User: The target is an archaeal DUF504 domain-containing protein: MAELKGKSVRSVINRVLWDHSMSPEDFKAVYADRFEGSCKEFSLADVERIEGSFIILKSGTLIPLHRIRKIYDAKTGETMISR

The starting antibody Fv, numbered sequentially along each chain, is: VH: EVKLEESGGGLVQPGRSMKLSCVASGFTFSNVPMNWVRQSPEKGLEWIAQIDTEDEDYETYYSDSVKGRFTISRDDSKSSVYLQMKNLRSEDMGIYYCTWYYSGKSNWGQGTSVTVSS VL: DVVMTQTPLSLPVSLGDQASISCRSSQSHLDSNGKNNLHWYLQKPGQSPKLLIHRVSNRASGVPDRFSGSGSGTDFTLKISRVEAEDLGVYFCSQSTYSSETFGGGTKLELK

This is the structural model for those sequences.
Amino acid sequence: MAELKGKSVRSVINRVLWDHSMSPEDFKAVYADRFEGSCKEFSLADVERIEGSFIILKSGTLIPLHRIRKIYDAKTGETMISR
Amino acid sequence: EVKLEESGGGLVQPGRSMKLSCVASGFTFSNVPMNWVRQSPEKGLEWIAQIDTEDEDYETYYSDSVKGRFTISRDDSKSSVYLQMKNLRSEDMGIYYCTWYYSGKSNWGQGTSVTVSS
Amino acid sequence: DVVMTQTPLSLPVSLGDQASISCRSSQSHLDSNGKNNLHWYLQKPGQSPKLLIHRVSNRASGVPDRFSGSGSGTDFTLKISRVEAEDLGVYFCSQSTYSSETFGGGTKLELK
Repeated sequence: MAELKGKSVRSVINRVLWDHSMSPEDFKAVYADRFEGSCKEFSLADVERIEGSFIILKSGTLIPLHRIRKIYDAKTGETMISR
Repeated sequence: EVKLEESGGGLVQPGRSMKLSCVASGFTFSNVPMNWVRQSPEKGLEWIAQIDTEDEDYETYYSDSVKGRFTISRDDSKSSVYLQMKNLRSEDMGIYYCTWYYSGKSNWGQGTSVTVSS
Repeated sequence: DVVMTQTPLSLPVSLGDQASISCRSSQSHLDSNGKNNLHWYLQKPGQSPKLLIHRVSNRASGVPDRFSGSGSGTDFTLKISRVEAEDLGVYFCSQSTYSSETFGGGTKLELK
């Protein structure tokens, strides 16, 4: 069903994007930004797709999957990925 | 550009079998579940079957009207989804579309026509 | 079994008219997050259905702002503020709240 616990970063993001019962705009992802030395955040509604080991945002930005630290539901506060 | 191209339809007698194919391009096929939807004058648009991704163990789902007779499958290396239809009935007649949904986008092929004629 | 009922079955219009199409569901589509998983498609003659609006009111990419959707629970409406020739065709609502997507019977938008 809509259970996201225990899934990989790739699986969580894709599930949120293809599951009709989920609203991508409710989900946030936090990643380590190599150049700033701090974390940045984006909404899963900004994701165009995942290709290979990269998240491709609608802006064209490429974010490596391994840099994702957290994915959470901003409305409920529930965390799907934390590392 | 997303493209979905169904094939394999045609005329078939009741009780016989037919296999439909759908070849996809322009998106990461392995990341999305694939579906078959049919359209007939009598029942309109009717979802038929879904096959999930490898991450979901390729789980399959069927409408009650086809369960036990139809089998959905996919080959990610060929970006293809298939529908094996056995013991066809007149009510299975229609245009069959492969479809997918991803973050507010829903894509449908042009359809392949299945005519079941006694 | 979710039953989707569309009214009217046929909607004759003149170009420039406002049009309104209803979709009623036998079951509520309000999910646990307060979202309704109710969608609208347009099928133009000789083409496959194309998504217009997802989750009640969100226009799909490239859909003009003259299309709007509203409603909650069991009663939903699609409105077209100024009908253009390219808007003619059959409109379907669908639900994806319960296991499989199910569709309404369609509403044909056609010229008088």

All structures and outcomes here come from a prediction model, not measurement, and real binding may differ.

With the starting design as the reference, does heavy P33G improve binding?

Advisor: Yes, predicted binding improves greatly, and this design becomes the reference. Heavy P33 rests against target W18, which glycine only grazes. However, heavy V32 and Q50 now pack against that tryptophan, and heavy D52 gains a salt bridge to target R15, while heavy E56 loses its contacts with target K7 and W18. Removing the proline ring may let the neighbouring residues close around the tryptophan.

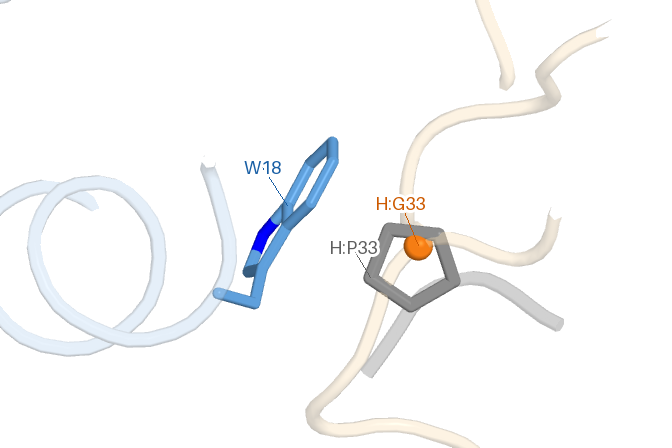
Heavy P33G is shown beside target W18, with the old side chain gray, the new residue orange and the target blue. Here and below, any dashes link polar atoms that lie close in one sampled model; the description keeps to bonds found in a majority of the models.

User: Is the design with heavy D55N, light G34E and light S96M a downgrade from the reference?

Advisor: Yes, a large predicted downgrade. In the reference, heavy D55 touches target S11, light S96 hydrogen-bonds to the backbone of target H20, and light G34 has no consistent contact. The new design cannot be placed reliably on the target, so no single substitution can be blamed.

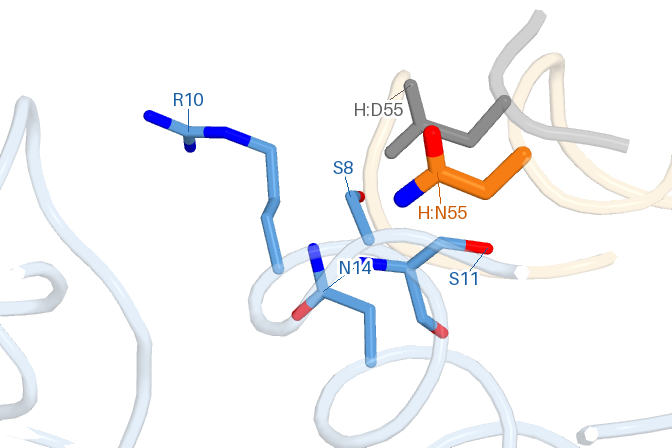
Heavy D55N is overlaid on the reference pose near target S8, R10, S11 and N14.

User: Would heavy Y101W with heavy S103Q bind less well than the reference?

Advisor: No, it is predicted to bind better, and both substitutions carry forward. Heavy W101 lies against target W18 and H20, as the tyrosine does. Heavy Q103 keeps serine's hydrogen bonds to the backbone of target L17 and V47, adds others to the backbone of L44 and A45, and packs against target L17, P24, A45 and K58. Heavy Y102 loses its packing with target N14. Glutamine's longer polar reach plausibly helps, but neither substitution is tested alone.

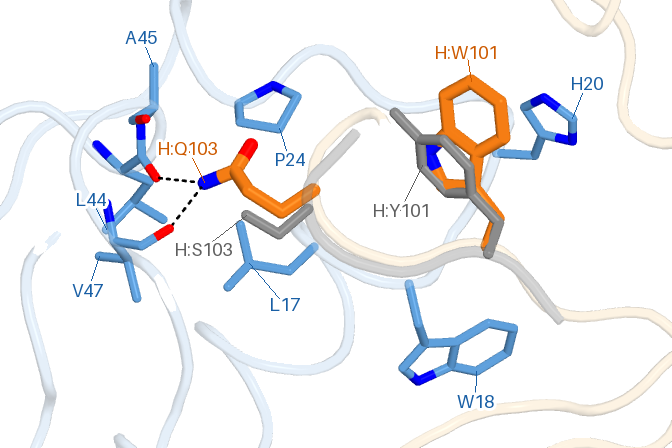
Heavy S103Q and Y101W are shown with target L17, W18, H20, P24, L44, A45 and V47.

User: Would heavy N31F with heavy D55I tighten or loosen the grip?

Advisor: Loosen it, according to the prediction, so the reference stays. Heavy N31 sits against target N14, whereas phenylalanine only brushes that area. Heavy I55 still meets target S11, but its backbone loses a hydrogen bond to target K7. Hydrophobic side chains may suit this polar stretch poorly, though the two effects cannot be separated.

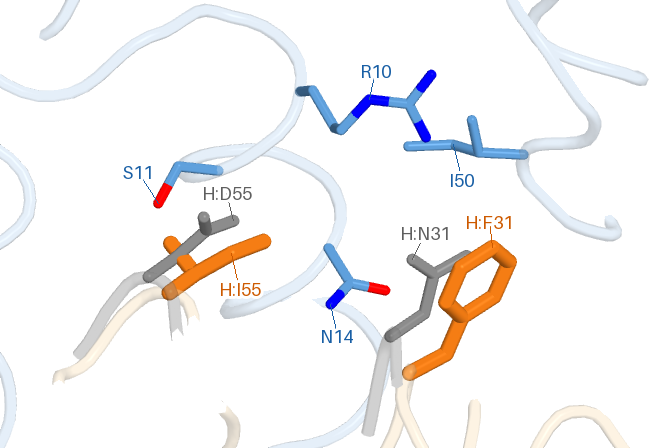
Heavy N31F and D55I are shown with target R10, S11, N14 and I50.

User: Does the antibody bind better with heavy V32F?

Advisor: No, it is expected to bind far worse. Both side chains pack against target W18, but contacts change elsewhere. Heavy Y102 loses its hydrogen bond to target N14 and its packing with R49, bonding instead to the backbone of target E48. Heavy Q103 also loses its bond to target L44. The larger ring may crowd the site and disturb CDR-H3.

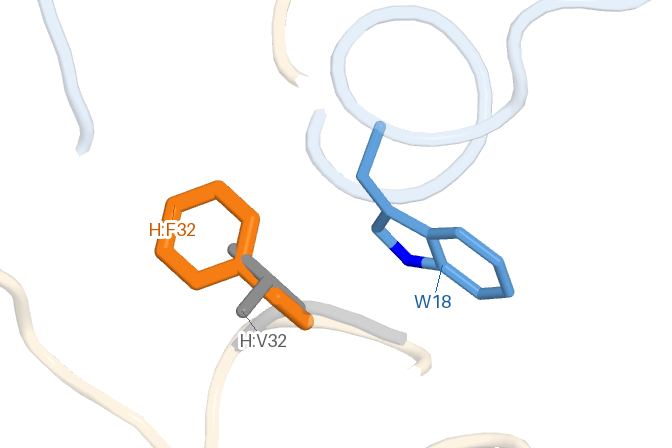
Heavy V32F is shown beside target W18.

User: How does light K35H alter recognition of the target?

Advisor: Predicted recognition is essentially unchanged, and the reference stays. Light K35 skims target S23 and K75, while histidine settles against target S23, E25 and D26 and hydrogen-bonds to D26. Light N33 also gains hydrogen bonds to target D26 and D73. Added contacts do not necessarily make a better design.

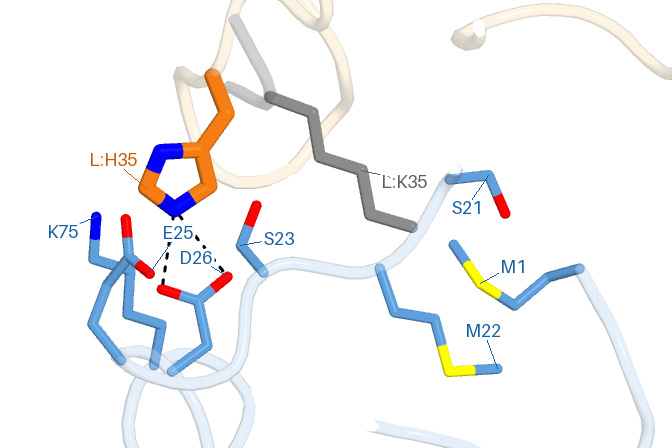
Light K35H is shown with nearby target residues, including S23, E25, D26 and K75.

User: Compared with the reference, does heavy D52E with light E101Q improve binding?

Advisor: No, predicted binding declines sharply, and no dependable pose emerges. In the reference, heavy D52 forms a salt bridge with target R15 and touches W18, while light E101 hydrogen-bonds to target H20. One substitution lengthens an acid and the other removes a charge, so exact reach, charge or both may matter.

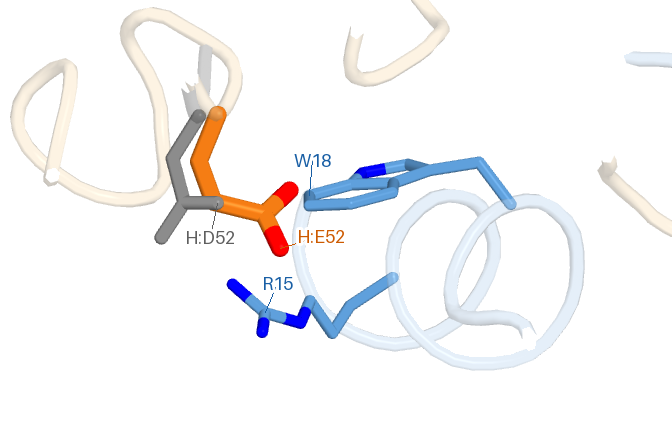
Heavy D52E is overlaid on the reference pose beside target R15 and W18.

User: Should heavy G104M with light N33S and light K35H count as a downgrade?

Advisor: No, it is a predicted upgrade and becomes the reference. Heavy M104 reaches target P24, where glycine makes no lasting contact. Light S33 packs against target K75, which asparagine only grazes, and light H35 again engages target S23, E25 and D26. Light H39 loses a hydrogen bond to target H20. Methionine against proline is a reasonable hydrophobic match, and since light K35H alone is neutral, the gain probably requires at least one of the other substitutions.

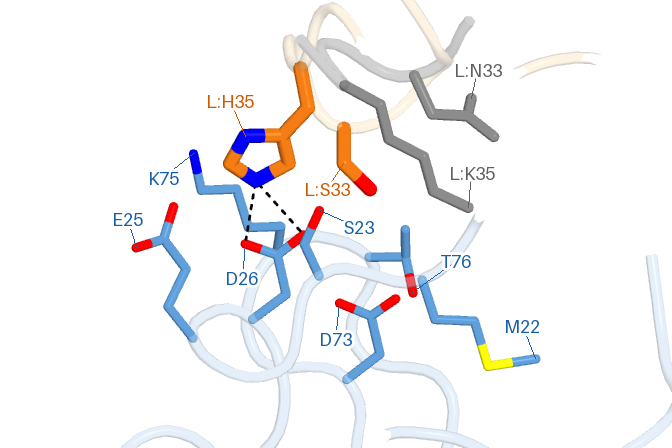
Light K35H and N33S are shown with target S23, E25, D26, D73 and K75.

User: Would heavy K105R with light D31T and light N36T bind less well?

Advisor: No, about as well in the prediction, so the reference stays. Arginine turns lysine's marginal contact with target E48 into a salt bridge, while light S33 loses its packing with target K75. Neither substituted light position engages the target consistently, before or after. The bridge may only repay the cost of taking its charges out of water.

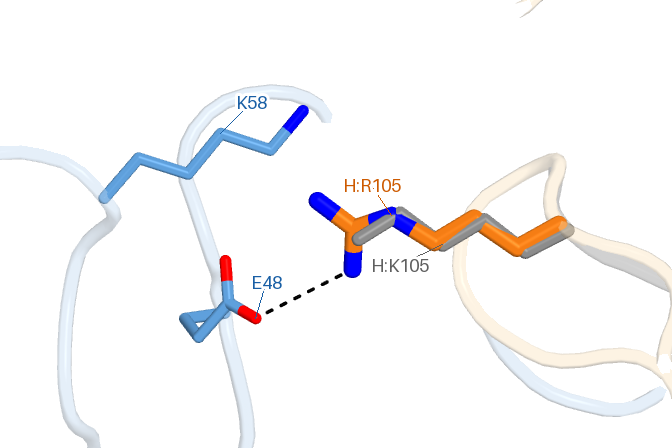
Heavy K105R is shown with target E48 and K58.

User: Would light T97S tighten or loosen the grip?

Advisor: Likely neither, by the prediction, and it is not kept. Threonine only brushes target S21, and serine has no regular contact, so the lost methyl group seems to matter little. Light S33 gains a hydrogen bond to target D26 without evident benefit.

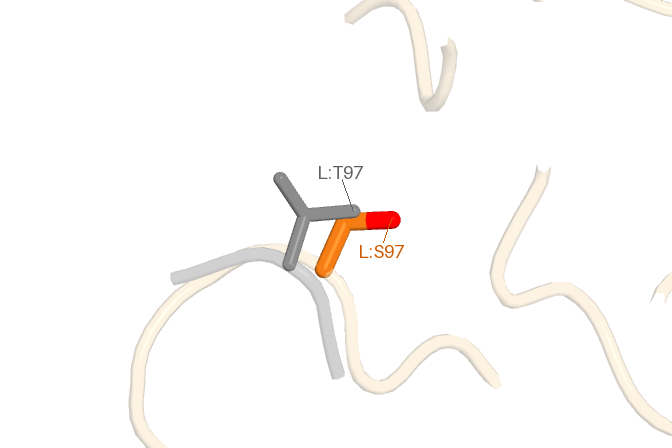
Light T97S is shown, with no target residue close enough to draw.

User: Does the antibody bind better with heavy K105R and light T97S together?

Advisor: No, modelled binding is about the same, and the reference stays. Heavy R105 again pairs with target E48, and light position 97 grazes target S21 with either side chain. Packing is lost between light S33 and target K75, and between light R55 and target S23. Once more, the added salt bridge comes with no net gain.

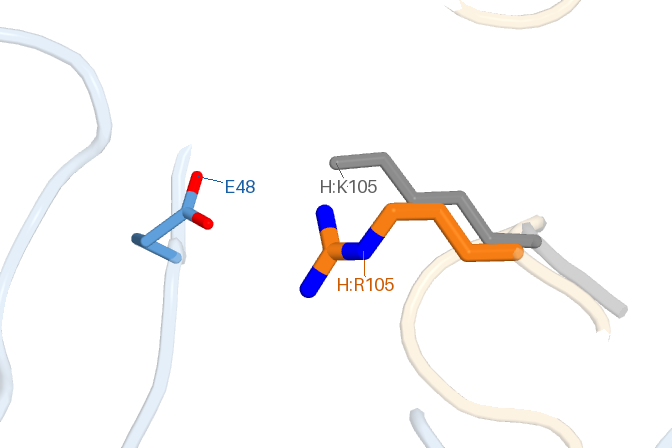
Heavy K105R is shown beside target E48.

User: How do heavy Q103W, light H35R and light R55H alter recognition?

Advisor: Predicted recognition worsens greatly, and the antibody shifts on the target. Heavy W103 keeps glutamine's packing but, lacking its amide, loses the hydrogen bonds to the backbone of target L44 and V47. Light R35 trades histidine's contacts with target S23 and E25 for salt bridges to D26 and D73. Light H55 loses arginine's bridge to target E25 and bonds to the backbone of H20 and M22. Despite some new contacts elsewhere, heavy N31 lets go of target N14 and I50. Any of the three substitutions could contribute.

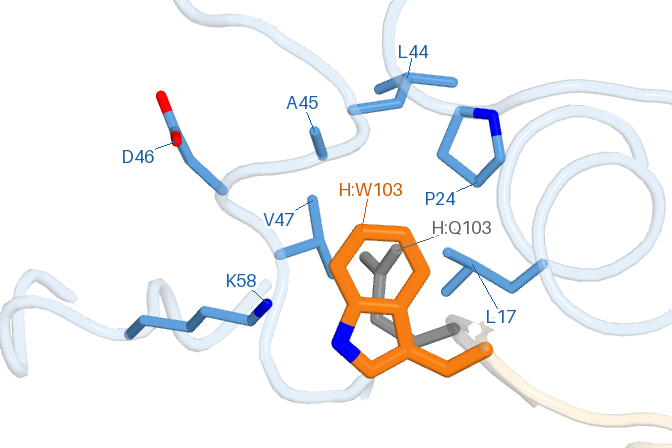
Heavy Q103W is shown with target L17, P24, L44, A45, V47 and K58.

User: Does light D31T alone improve binding over the reference?

Advisor: No, predicted binding is on a par, and the substitution is not kept. Neither side chain holds a contact with the target, which may explain the tolerance. Light R55 loses its packing with target S23 at no clear cost.

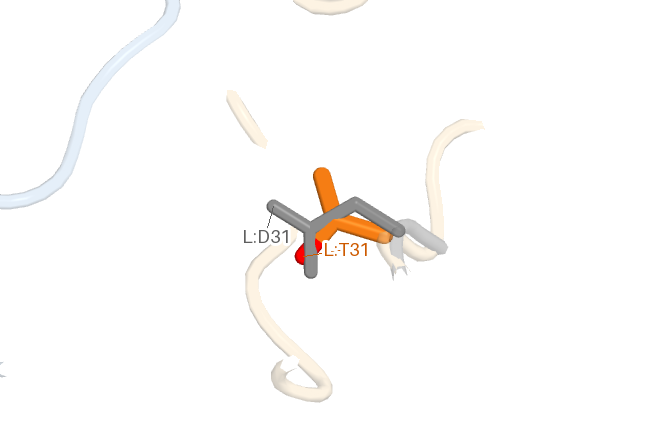
Light D31T is shown, with no target residue near enough to appear.

User: Is heavy E54D with heavy E56L and light H29Y a downgrade?

Advisor: Yes, a large one in the prediction. Heavy E56 hydrogen-bonds to target S11 and forms a salt bridge with R15. Leucine lies against target K7, S11, R15 and W18 but can make neither bond. The other two positions stay out of steady contact, while heavy Q103 loses packing with target P24, and light H35 with target E25 and D26. Losing an acid beside a basic patch is a plausible cause, though indirect effects of the other substitutions remain possible.

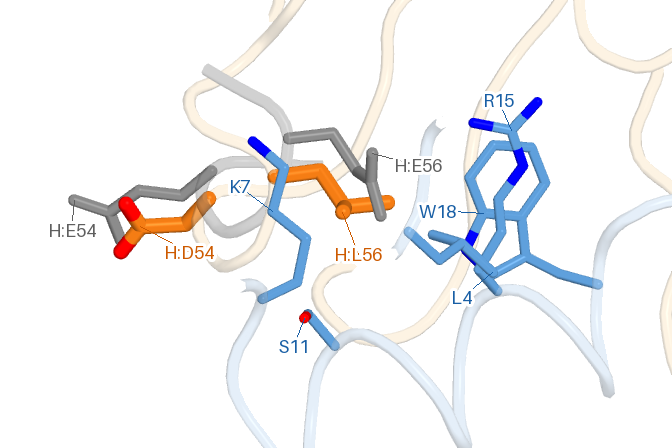
Heavy E56L and E54D are shown with target L4, K7, S11, R15 and W18.

User: Would light S96Y bind less well than the reference?

Advisor: Yes, it is predicted to bind much less well. Serine tucks against target H20 and hydrogen-bonds to its backbone. Tyrosine touches target H20 and S21 but loses that bond, and the CDR-L1 contacts rearrange. The site appears to need a hydroxyl on a short side chain.

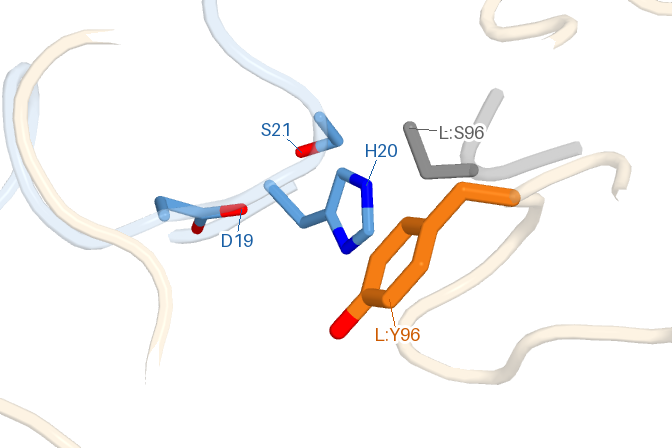
Light S96Y is shown with target D19, H20 and S21.

User: Would heavy G33R, D55L and E56T together tighten or loosen the grip?

Advisor: Loosen it greatly, in a prediction that settles on no reliable pose. In the reference, heavy G33 grazes target W18, heavy D55 touches target S11, and heavy E56 bonds to target S11 and R15. Arginine may crowd the tryptophan, and removing two acids may spoil the charge match, but neither idea is tested separately.

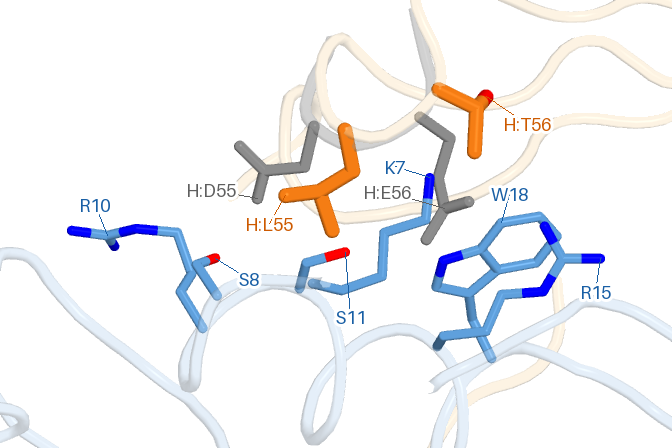
Heavy D55L and E56T are overlaid on the reference pose near target K7, S11, R15 and W18.

User: Does the antibody bind better with heavy W101K?

Advisor: No, predicted binding is far worse, and the antibody's placement becomes uncertain. Both tyrosine and tryptophan at this position pack against target W18 and H20. A flexible, charged lysine probably cannot replace their broad aromatic faces.

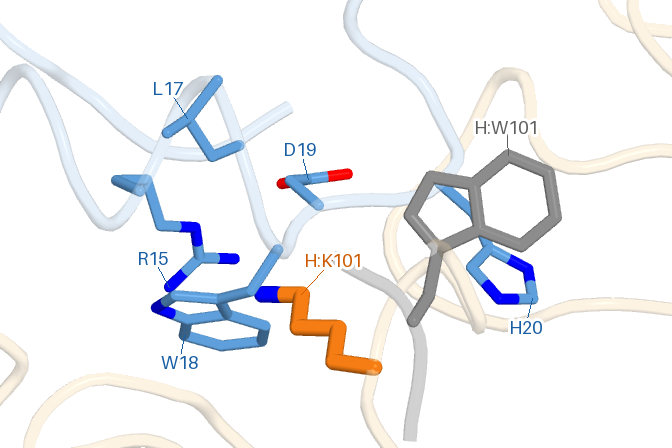
Heavy W101K is overlaid on the reference pose near target R15, L17, W18, D19 and H20.

User: How does heavy Y102N alter recognition?

Advisor: Modelled recognition worsens greatly. Tyrosine hydrogen-bonds to target N14 and packs against L17, W18 and R49, whereas asparagine hardly reaches target L17 and W18. Although some polar contacts appear elsewhere, heavy T53 loses target W18, and heavy Q103 loses target P24 and L44. The ring seems both to fill this site and to steady its neighbours.

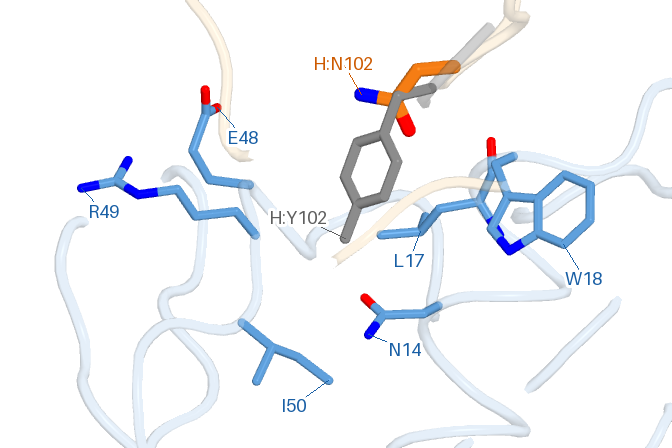
Heavy Y102N is shown with target N14, L17, W18, E48, R49 and I50.

User: Which design is best overall?

Advisor: The one carrying heavy P33G, Y101W, S103Q and G104M with light N33S and K35H. It is predicted to bind far better than the start, with a confidently modelled interface.

Its sequence is: VH: EVKLEESGGGLVQPGRSMKLSCVASGFTFSNVGMNWVRQSPEKGLEWIAQIDTEDEDYETYYSDSVKGRFTISRDDSKSSVYLQMKNLRSEDMGIYYCTWWYQMKSNWGQGTSVTVSS VL: DVVMTQTPLSLPVSLGDQASISCRSSQSHLDSSGHNNLHWYLQKPGQSPKLLIHRVSNRASGVPDRFSGSGSGTDFTLKISRVEAEDLGVYFCSQSTYSSETFGGGTKLELK

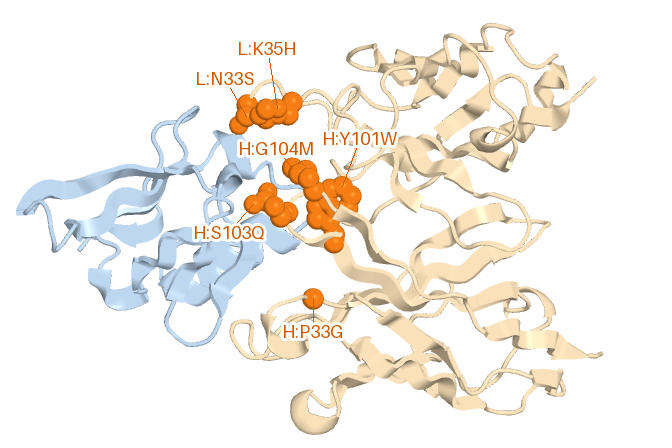
The final complex is shown with the target pale blue, the antibody pale orange and the side chains that differ from the start as orange spheres.

User: What does this target want from a binder?

Advisor: The predictions favor a close fit around target L17, W18 and H20, with aromatic rings at heavy 101 and 102, glycine at heavy 33, a compact valine at heavy 32 and a small hydrogen-bonding serine at light 96.

Less certainly, because the evidence comes from combined substitutions, they favor aspartate at heavy 52 and glutamate at heavy 56 facing target R15, asparagine at heavy 31 beside target N14, and glutamine at heavy 103 bonding to the target backbone. The same caution applies to heavy M104 against target P24, light E101 at target H20, and light S33, H35 and R55 around target S23, E25, D26 and K75.

Heavy 105 and light 31, 36 and 97 tolerate the substitutions tried but show no gain. The predictions argue against bulky rings at heavy 32 or light 96, against giving up the CDR-H3 aromatics and, more tentatively, against removing the CDR-H2 acids that meet the target.